# Computational notebook: redesigning a three-helix minibinder against a DUF434 domain-containing protein

The target is a DUF434 domain-containing protein from an unclassified member of the Theionarchaea; the chain used here may be one domain of it. The binder is a minibinder of 83 residues.

Target sequence: MSLHEASKDLKHLLNRGYNKTSALTFVCNHYQLEQKDRHFLARAVFADELVSTISEKRLPIEEIQGKDVTVDGFNVLITVEAVLKNEAILCDDSVVRDTQGVFGKYKITETTEKALQEIFSLFKEYPPRTVTFYFDRQVSHSGDLCSTVRQHFPCETVNHVDLLLANLNKITATSDSILIQKLDYYVDIPFEILLSKNL

Starting binder sequence: NDDDDDAEEERRSRRSAYNELLKLLAEFFRYIFTKSDDGDDEEFQAYQRLFKKAFQAIRKDISPEEREKIIERFREEVRKFMR

Predicted starting complex, target first:
């Protein structure tokens, strides 16, 4: 109940143009919410105008066929891992996101291989004209992951992945709402995996 | 280019239906996740399965009018459940 009421209050404040960080702090203090609930609200609740903007930029998976696509590598991989672990949610803007934060350095696990295979299978089912994965060079294992991905699709490690993706402005697989706002179109790969998994 | 026009109209119809189902699904997930536990997980799971079937149905080669009927039916069902 408190989380439900907090969600409604936060959405109201965001719709009035309040700064999200300030509104989140105020609402979380008012309802005495724990850090877990704060993380949920931060990821899941958006002003209606932003929801509309993000929705207009979304492409269904079948519309990437024959197009040039770029992949926000760690963002997509971590989110698909969350889907496979039942740790993902569908947010207010209809985008799938991880409910947990990544604390410390990124670790490759058994889920990582399964997540990559799910991602590769989707691109083989709905083949773009081009697909390039980008991993942030500063994140642990970026080189190893990129070597693995290169067995299936072009892949690069780069600095400042978000800046590169915004400048390329191709159809981009990402759940990062700030990046999405800088793009013409995005696709939600984790959503397609979530949909195929939840019978 | 009658084939091109038909293909574009078909794509537009699928995108519109897709976006409407996404909106309904996001409302449903938010309702479940923020609601205090009431203990009826079986009914929630039934609606999740209905959403998957709805997404599968609108992807089939059916008319735009049939897609719209599917969306309206699911909109009414979901909103009755959410009160």
């Amino acid at each position: 109940m408190s989380l439900h009421e907090a969600s409604k209050d936060l959405k109201h404040l965001l719709n009035r143009g309040y700064n999200k960080t300030s509104a989140l702090t105020f609402v979380c203090n008012h309802y005495q919410l724990e850090q877990k609930d704060r993380h949920f609200l931060a990821r899941a609740v958006f002003a209606d105008e932003l929801v509309s903007t993000i929705s207009e930029k979304r492409l269904p998976i079948e519309e990437i066929q024959g197009k040039d696509v770029t992949v926000d590598g760690f963002n997509v991989l971590i989110t698909v891992e969350a889907v496979l672990k039942n740790e993902a949610i569908l947010c207010d803007d209809s985008v799938v996101r991880d409910t947990q934060g990544v604390f410390g350095k990124y670790k490759i696990t058994e889920t990582t291989e399964k997540a990559l295979q799910e991602i590769f299978s989707l691109f083989k089912e709905y083949p773009p004209r081009t697909v390039t994965f980008y991993f942030d060079r500063q994140v642990s294992h970026s080189g190893d992951l990129c070597s693995t991905v290169r067995q299936h699709f072009p892949c690069e490690t780069v600095n400042h992945v978000d800046l590169l993706l915004a400048n390329l402005n191709k159809i981009t697989a990402t759940s990062d709402s700030i990046l999405i706002q800088k793009l013409d179109y995005y696709v939600d790969i984790p959503f397609e995996i979530l949909l195929s998994k939840n019978l | 280019n009658d084939d091109d026009d038909d293909a574009e109209e078909e794509r537009r119809s699928r995108r519109s239906a897709y976006n409407e189902l996404l909106k309904l699904l996001a409302e449903f997930f938010r309702y479940i996740f923020t609601k205090s536990d009431d203990g009826d997980d079986e009914e929630f799971q039934a609606y999740q399965r209905l959403f998957k079937k709805a997404f599968q149905a609108i992807r089939k080669d059916i008319s735009p009018e049939e897609r719209e009927k599917i969306i309206e039916r699911f909109r009414e069902e979901v909103r009755k459940f959410m009160r």

Every structure below is a computed model, and every verdict on binding comes from a predicted interface score, not from an experiment.

## The site before any mutation

The target offers a greasy surface with a charged rim. Leu3, Phe40, Ile89, Leu90, Phe191 and Leu195 supply the nonpolar part, while Glu63, Asp92 and Glu192 supply negative charge around it.

In the starting model, helix 1 of the binder does most of the work. Its Leu22, Leu25, Ala26, Phe29 and Phe33 lie against the nonpolar patch, Arg15 forms a salt bridge with target Glu63, and Tyr18 covers Pro60 and Phe191 while hydrogen-bonding to Glu192. Helix 2 adds Lys52, Phe55 and Arg59, the last paired with Glu192. Helix 3 makes no listed contact.

Each step below changes the template, meaning the best design so far, and is compared with it.

## Step 1: N19Q

With N19Q introduced, the predicted affinity of the binder for the target rises. Position 19 is in helix 1. The original Asn19 only grazes target Ser55, whereas the side chain of Gln19 hydrogen-bonds to the backbone of Ser55. Nearby, binder Arg15 now also packs against Glu63, and Tyr18 against Arg58. A likely reason is length: glutamine carries the same amide as asparagine on a longer side chain, so it can reach a partner that asparagine misses. N19Q enters the template.

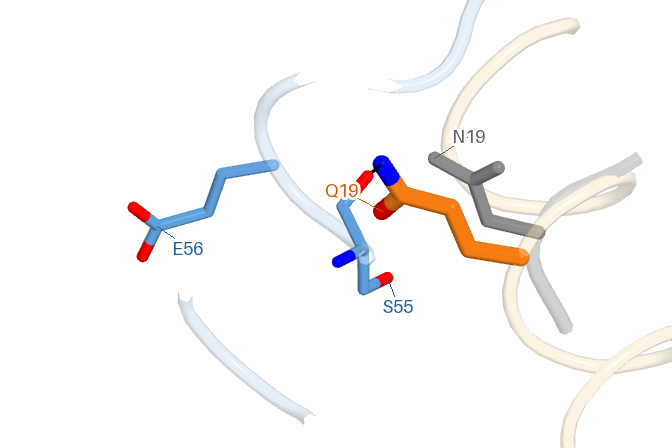
Close-up of N19Q with target Ser55 and Glu56; the old side chain is gray, the new one orange and the target's residues blue. These views use one predicted model apiece and draw its polar contacts as dashes; the text follows the consensus of the predictions, so the two can differ.

## Step 2: F29Y + R30L

Predicted binding change for F29Y + R30L: an increase. Both positions are in helix 1. Residue 29 packs on target Leu90 before and after, as phenylalanine and then as tyrosine. Residue 30 changes character: Arg30 forms a salt bridge with Asp92 but also sits near the like-charged Lys11 of the target, while Leu30 packs on Phe40. Tyr18 loses its hydrogen bond to Glu192, and Ala26 gains contact with Ser94. Trading a charge for a nonpolar side chain beside Phe40 may be what helps, but the two mutations arrive together and neither can be credited alone. Both enter the template.

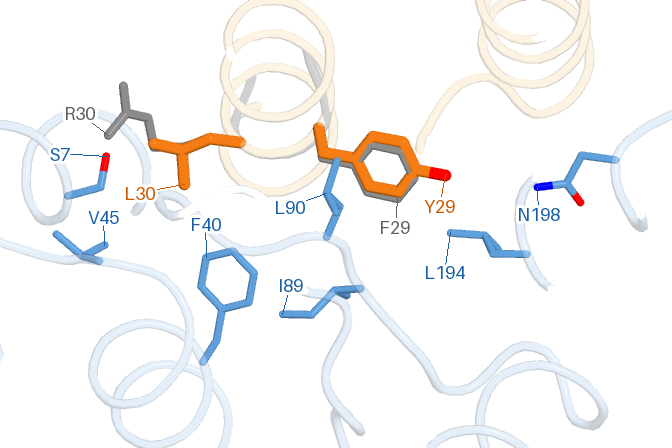
Close-up of R30L and F29Y, with target Phe40, Ile89 and Leu90 among the residues drawn.

## Step 3: V78M

The grip of the V78M variant on the target neither tightens nor loosens in the prediction. Position 78 is in helix 3, and neither Val78 nor Met78 makes a steady contact with the target. The one change listed at the interface is elsewhere: Tyr18 regains its hydrogen bond to Glu192. A swap between two nonpolar residues this far from the target probably has little to act on. The template stays as it was.

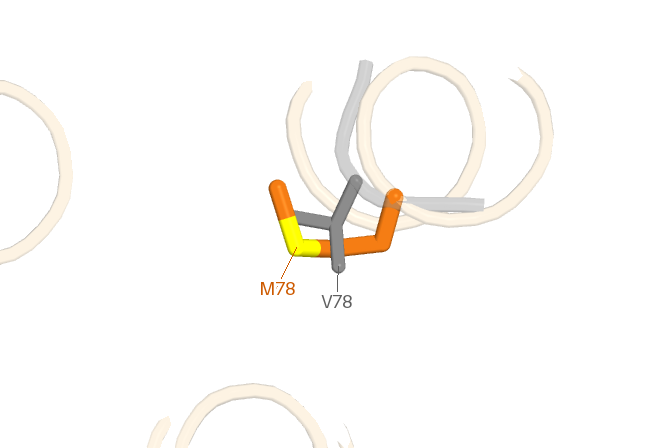
Close-up of V78M, with no target residue close enough to be drawn.

## Step 4: Q48F

With Q48F introduced, the modelled affinity of the binder for the target holds steady. Position 48 is in helix 2, where Gln48 packs on target Asn198. Phe48 turns instead to a nonpolar group, Leu194, Leu195 and Leu199. That looks like a good match of side chain to surface, yet other contacts move both ways. Ala26 gains Leu90, Tyr29 gains Ile89 and Tyr31 gains His4, while Leu22 loses Ser94, Phe33 loses Ile89 and Lys52 loses Leu199. These losses may offset the new packing. The template stays as it was, with Gln48 in place.

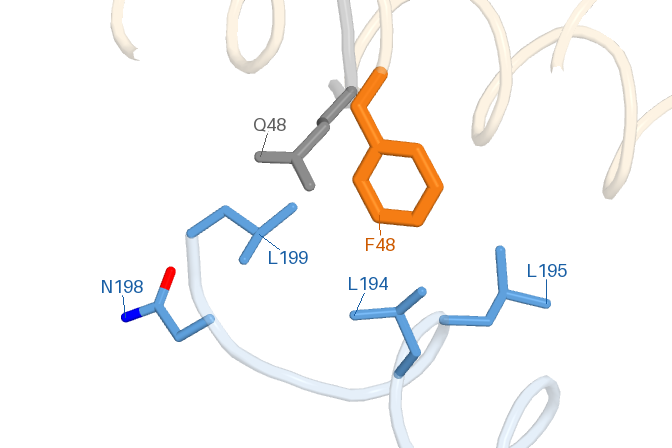
Close-up of Q48F with target Leu194, Leu195, Asn198 and Leu199.

## Step 5: Q48F + R59K

Predicted binding change for Q48F + R59K: an increase. Both positions are in helix 2. Phe48 again replaces the Asn198 contact with packing on Leu194 and Leu195. At position 59, arginine forms salt bridges with both Glu62 and Glu192 of the target; lysine keeps the one with Glu62. Tyr18 now hydrogen-bonds to Glu192, the side chain of Gln19 reaches the backbone of Arg58, and Arg15 packs on Leu59, while Phe33 loses Ile89. Q48F alone left the prediction level, so R59K seems to matter here, either by itself or in partnership with Phe48. R59K is not tested alone. Both mutations enter the template.

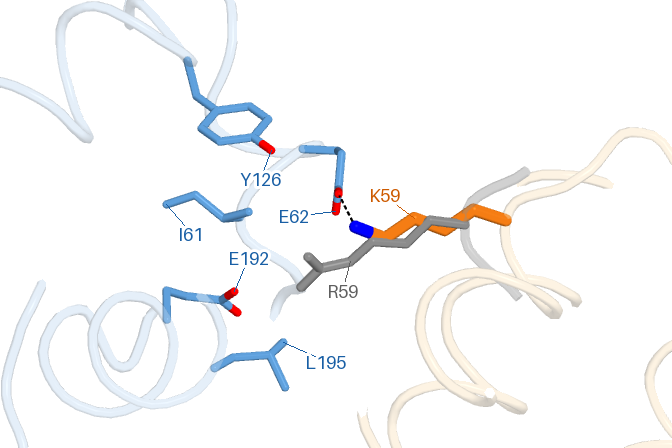
Close-up of R59K, with target Glu62 and Glu192 among the residues drawn.

## Step 6: A26I + Y29H

The grip of the A26I + Y29H variant on the target loosens, according to the model. Both positions are in helix 1. Ala26 packs on target Asp92 and Ser94; Ile26 keeps Ser94 and trades Asp92 for Val51. Tyr29 packs on Ile89 and Leu90, but His29 makes only light contact with Leu90, Cys91 and Asp92. Tyr18 gains packing and a hydrogen bond at Arg58. Against that, the Leu22 backbone loses its hydrogen bond to Ser94, Thr34 loses its hydrogen bond to His4, and Lys35 no longer packs there. Histidine is smaller and more polar than tyrosine, which may suit the nonpolar strand less well, though the pair doesn't show which mutation costs more. The template stays as it was.

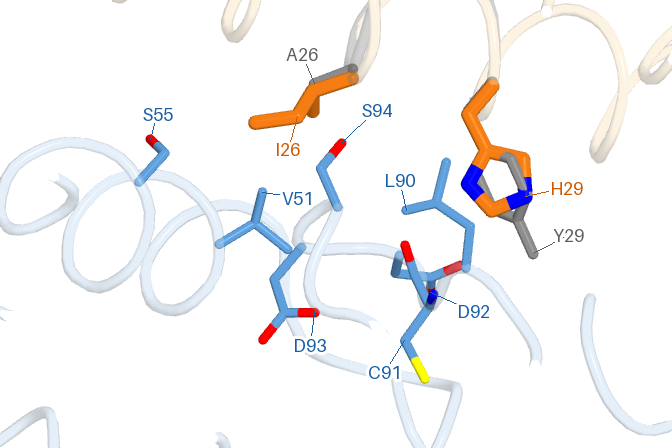
Close-up of A26I and Y29H, the old binder laid onto the new pose, with target Val51, Leu90, Asp92 and Ser94 among the residues drawn.

## Step 7: F33K

With F33K introduced, the predicted affinity of the binder for the target holds steady. Position 33 is near the end of helix 1, and both Phe33 and Lys33 pack on target Phe40. Elsewhere, Tyr18 shifts its hydrogen bond from Glu192 to Arg58 and packs there too, Phe48 gains Leu199, Arg15 loses Leu59, and Gln19 loses the Arg58 backbone. One reading is that position 33 contributes little in this template, so even a change from aromatic to charged passes without much effect. The template stays as it was.

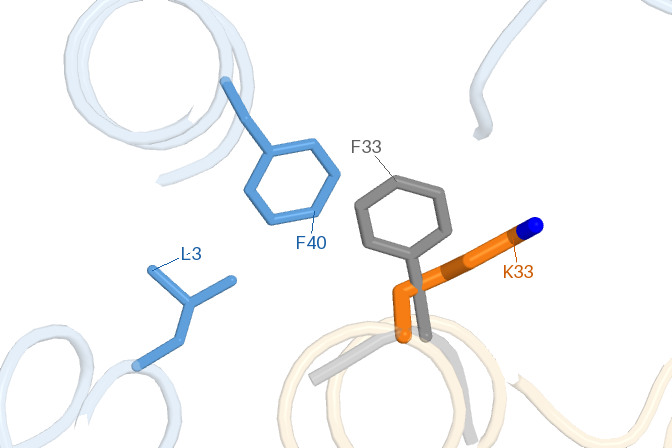
Close-up of F33K with target Leu3 and Phe40.

## Step 8: L22A + K23L

Predicted binding change for L22A + K23L: an increase. These neighbors are in helix 1. Leu22 packs on target Arg58, Ser94 and Phe191, and its backbone hydrogen-bonds to Ser94; Ala22 keeps only the packing on Arg58. Lys23 merely brushes Ser94, while Leu23 packs on both Ser55 and Ser94. Arg15 gains Pro60, and Tyr18 gains Arg58 and Leu59. The nonpolar contact seems to move from one residue to the next, and the new contacts may outweigh those lost at 22. Neither mutation is isolated, so the gain belongs to the pair. Both enter the template.

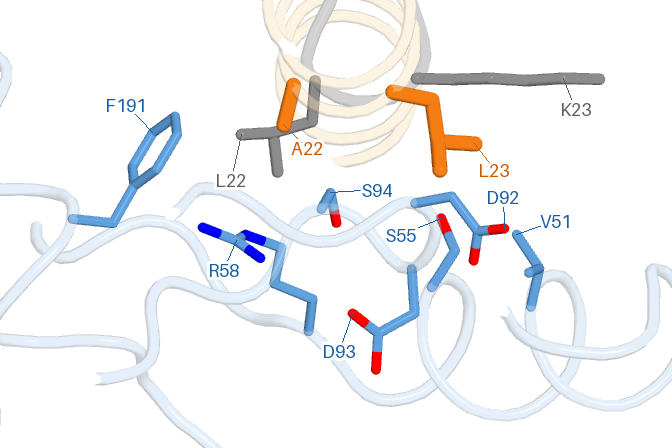
Close-up of L22A and K23L, with target Ser55, Arg58, Ser94 and Phe191 among the residues drawn.

## Step 9: E20Q + S36A

The grip of the E20Q + S36A variant on the target neither tightens nor loosens in the computed comparison. Position 20 is in helix 1 and position 36 in the loop after it. None of the four side chains, old or new, has a steady target contact. The only listed change is Gln19 packing on Ser55. Removing a charge at 20 and a hydroxyl at 36 probably matters little when neither faces a target residue. The template stays as it was.

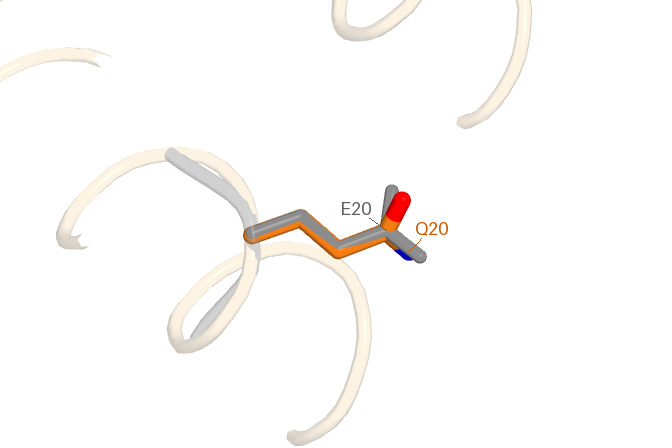
Close-up of E20Q, with no target residue close enough to be drawn.

## Step 10: R11L + Y18D

With R11L + Y18D introduced, the predicted affinity of the binder for the target falls sharply. Both positions are in helix 1. In the template, Arg11 packs on target Glu63, and Tyr18 is a hub: it packs on Arg58, Leu59, Pro60 and Phe191 and hydrogen-bonds to Arg58 and Glu192. The model of the double mutant doesn't settle on a trustworthy arrangement, so its new contacts can't be read. Aspartate is small and charged and cannot replace the broad aromatic packing of tyrosine, which may explain much of the fall, but R11L is present too and its share is unknown. The template stays as it was.

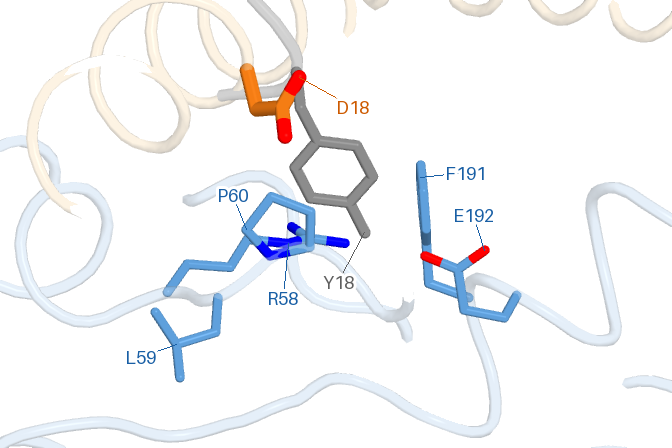
Close-up of Y18D with target Arg58, Leu59, Pro60, Phe191 and Glu192.

## Step 11: D38E

Predicted binding change for D38E: none. Position 38 is in helix 2, and neither Asp38 nor Glu38 has a steady contact with the target. Tyr18 gains packing on Glu192 and Gln19 on Ser55, without a visible benefit. The mutation keeps the negative charge and adds only a little length, so a flat result is unsurprising. The template stays as it was.

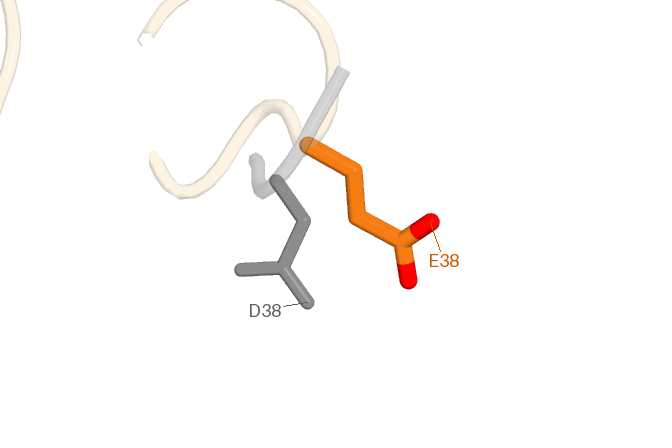
Close-up of D38E, with no target residue close enough to be drawn.

## Step 12: L25N

The grip of the L25N variant on the target loosens greatly, as modelled. Position 25 is in the middle of helix 1, where Leu25 packs on target Leu90 and Phe191. Asn25 loses both. It gains a hydrogen bond to Ser94, another to the backbone of Cys91, and packing on Ser94. The whole binder also shifts: Arg15 loses Pro60, and Tyr18 loses Leu59 and Phe191, while Tyr29 picks up Cys91 and Asp92 and Leu30 picks up Lys11. The new hydrogen bonds do not make up for the loss, probably because a polar amide is a poor substitute for leucine against nonpolar Leu90 and Phe191. The template stays as it was.

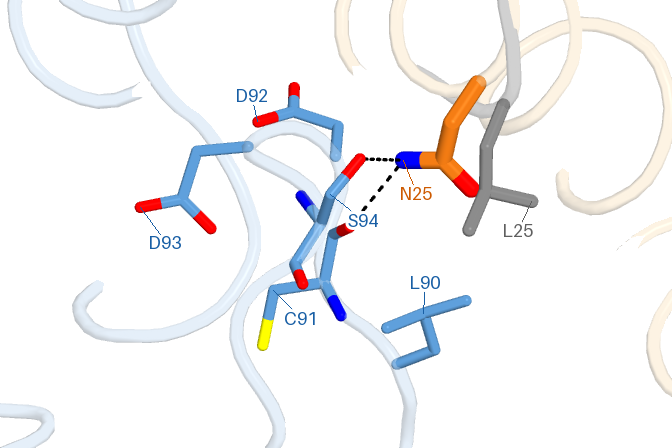
Close-up of L25N, the old binder laid onto the new pose, with target Leu90, Cys91, Asp92, Asp93 and Ser94.

## Step 13: A26R + K59Q

With A26R + K59Q introduced, the expected affinity of the binder for the target falls sharply. Position 26 is in helix 1 and position 59 in helix 2. Ala26 packs on target Leu90 and Ser94. Arg26 keeps both and adds Cys91, Asp92, a salt bridge with Asp92 and a hydrogen bond to the backbone of Cys91. Lys59 has a salt bridge with Glu62, but uncharged Gln59 scarcely meets it. Leu23 loses its packing on Ser55 and Ser94, and Tyr18 loses Leu59, although the backbones of Ala22 and Leu23 gain hydrogen bonds to Ser94. The lost charge pair at 59 may contribute, but the contacts don't fully explain so large a fall, and the two mutations are not separated. The template stays as it was.

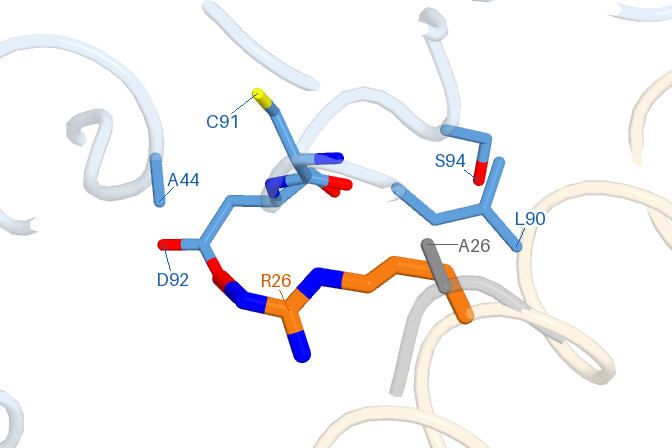
Close-up of A26R with target Ala44, Leu90, Cys91, Asp92 and Ser94.

## Step 14: L30I + K35M

Predicted binding change for L30I + K35M: none. Both positions are in helix 1. Leu30 packs on target Phe40 and Asp92; Ile30 keeps both and adds Cys91. Residue 35 packs on His4 as lysine and as methionine. Gln19 also gains packing on Ser55. Leucine and isoleucine are similar in size and greasiness, which fits the flat result at 30, and the charge of Lys35 does not appear to be needed. The template stays as it was.

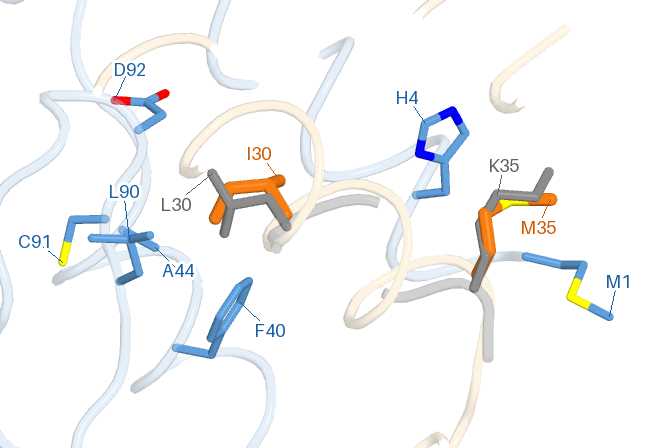
Close-up of L30I and K35M, with target His4, Phe40, Cys91 and Asp92 among the residues drawn.

## Step 15: Y18F

The grip of the Y18F variant on the target neither tightens nor loosens in the prediction. This mutation takes only the hydroxyl from Tyr18 in helix 1. Phe18 loses the hydrogen bonds to target Arg58 and Glu192 and the packing on Leu59, but still packs on Arg58, Pro60 and Phe191. The aromatic ring therefore seems to count for more than the hydroxyl. The template stays as it was.

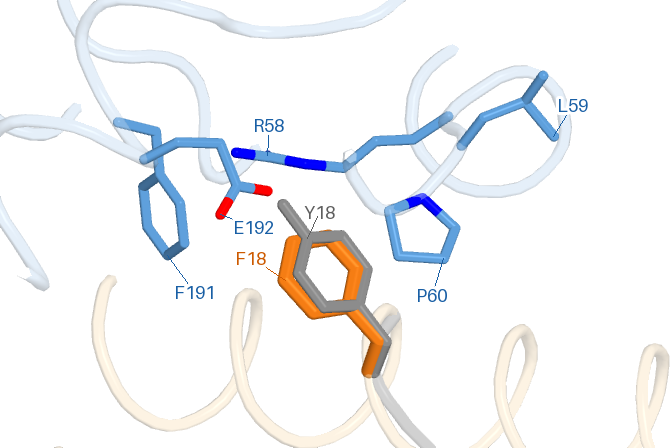
Close-up of Y18F with target Arg58, Leu59, Pro60, Phe191 and Glu192.

## Step 16: F33K, in the current template

With F33K introduced again, now beside Ala22 and Leu23, the predicted affinity of the binder for the target holds steady. Phe33 packs on target Phe40, while Lys33 has only faint contact with Leu3 and Phe40. Gln19 gains packing on Ser55. The result matches the earlier test of this mutation, and it again suggests that the aromatic ring at 33 adds little. The template stays as it was.

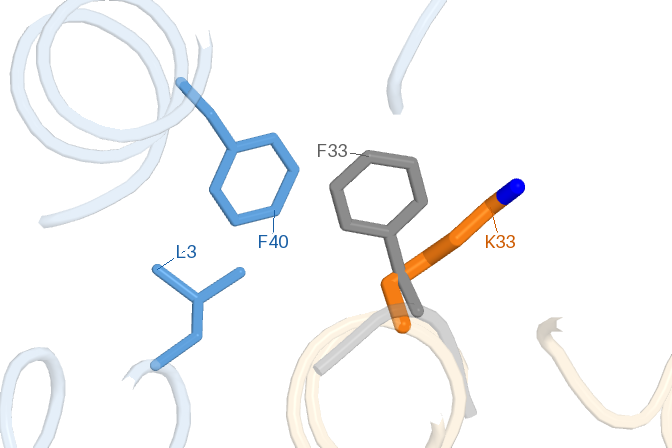
Close-up of F33K with target Leu3 and Phe40.

## The final design

The best design is the template set at step 8. It carries N19Q + L22A + K23L + F29Y + R30L + Q48F + R59K and is predicted to bind far better than the starting binder.

Final binder sequence: NDDDDDAEEERRSRRSAYQELALLLAEFYLYIFTKSDDGDDEEFQAYFRLFKKAFQAIKKDISPEEREKIIERFREEVRKFMR

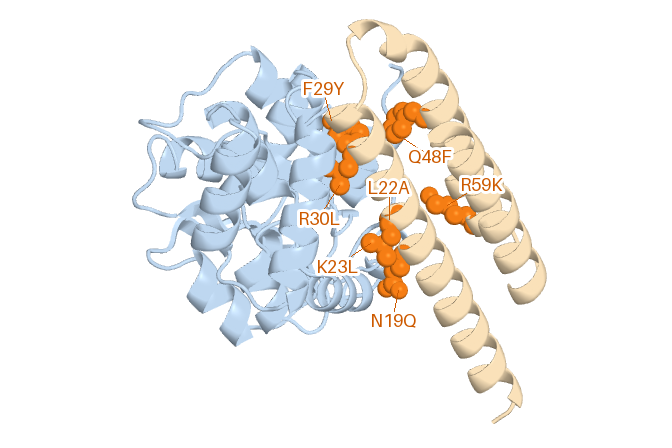
The whole final complex, with the target pale blue, the binder pale orange and the side chains that differ from the start shown as orange spheres.

## What this target wants from a binder

The predictions favor a helix 1 that lays nonpolar side chains on the target's greasy surface. Position 25 gives the clearest lesson: it wants leucine against Leu90 and Phe191, and polar asparagine is costly there even with new hydrogen bonds. Position 18 wants an aromatic ring over Arg58, Pro60 and Phe191. Tyrosine and phenylalanine score alike, while aspartate appears only in a pair that fails badly. Position 30 accepts leucine or isoleucine beside Phe40, though each was tested with a partner.

Position 19 favors glutamine, long enough to hydrogen-bond to the target's backbone. Alanine at 22 with leucine at 23 is favored as a pair. On helix 2, phenylalanine at 48 meets Leu194 and Leu195 but brings no gain alone; it pays off together with lysine at 59, which pairs with Glu62.

Some things are best avoided, with due doubt. Replacing Ala26 with a larger residue, isoleucine or arginine, coincides with a loss both times, but always alongside another mutation. Nor does pairing with Asp92 look like a reliable route: the design improves when Arg30 gives up that salt bridge, and fails when Arg26 gains one, again in pairs.

Elsewhere there is freedom. Position 33 takes phenylalanine or lysine, and changes at 20, 36, 38 and 78, which have no steady target contact, leave the prediction level. Effort is better spent where helix 1 and helix 2 meet the target.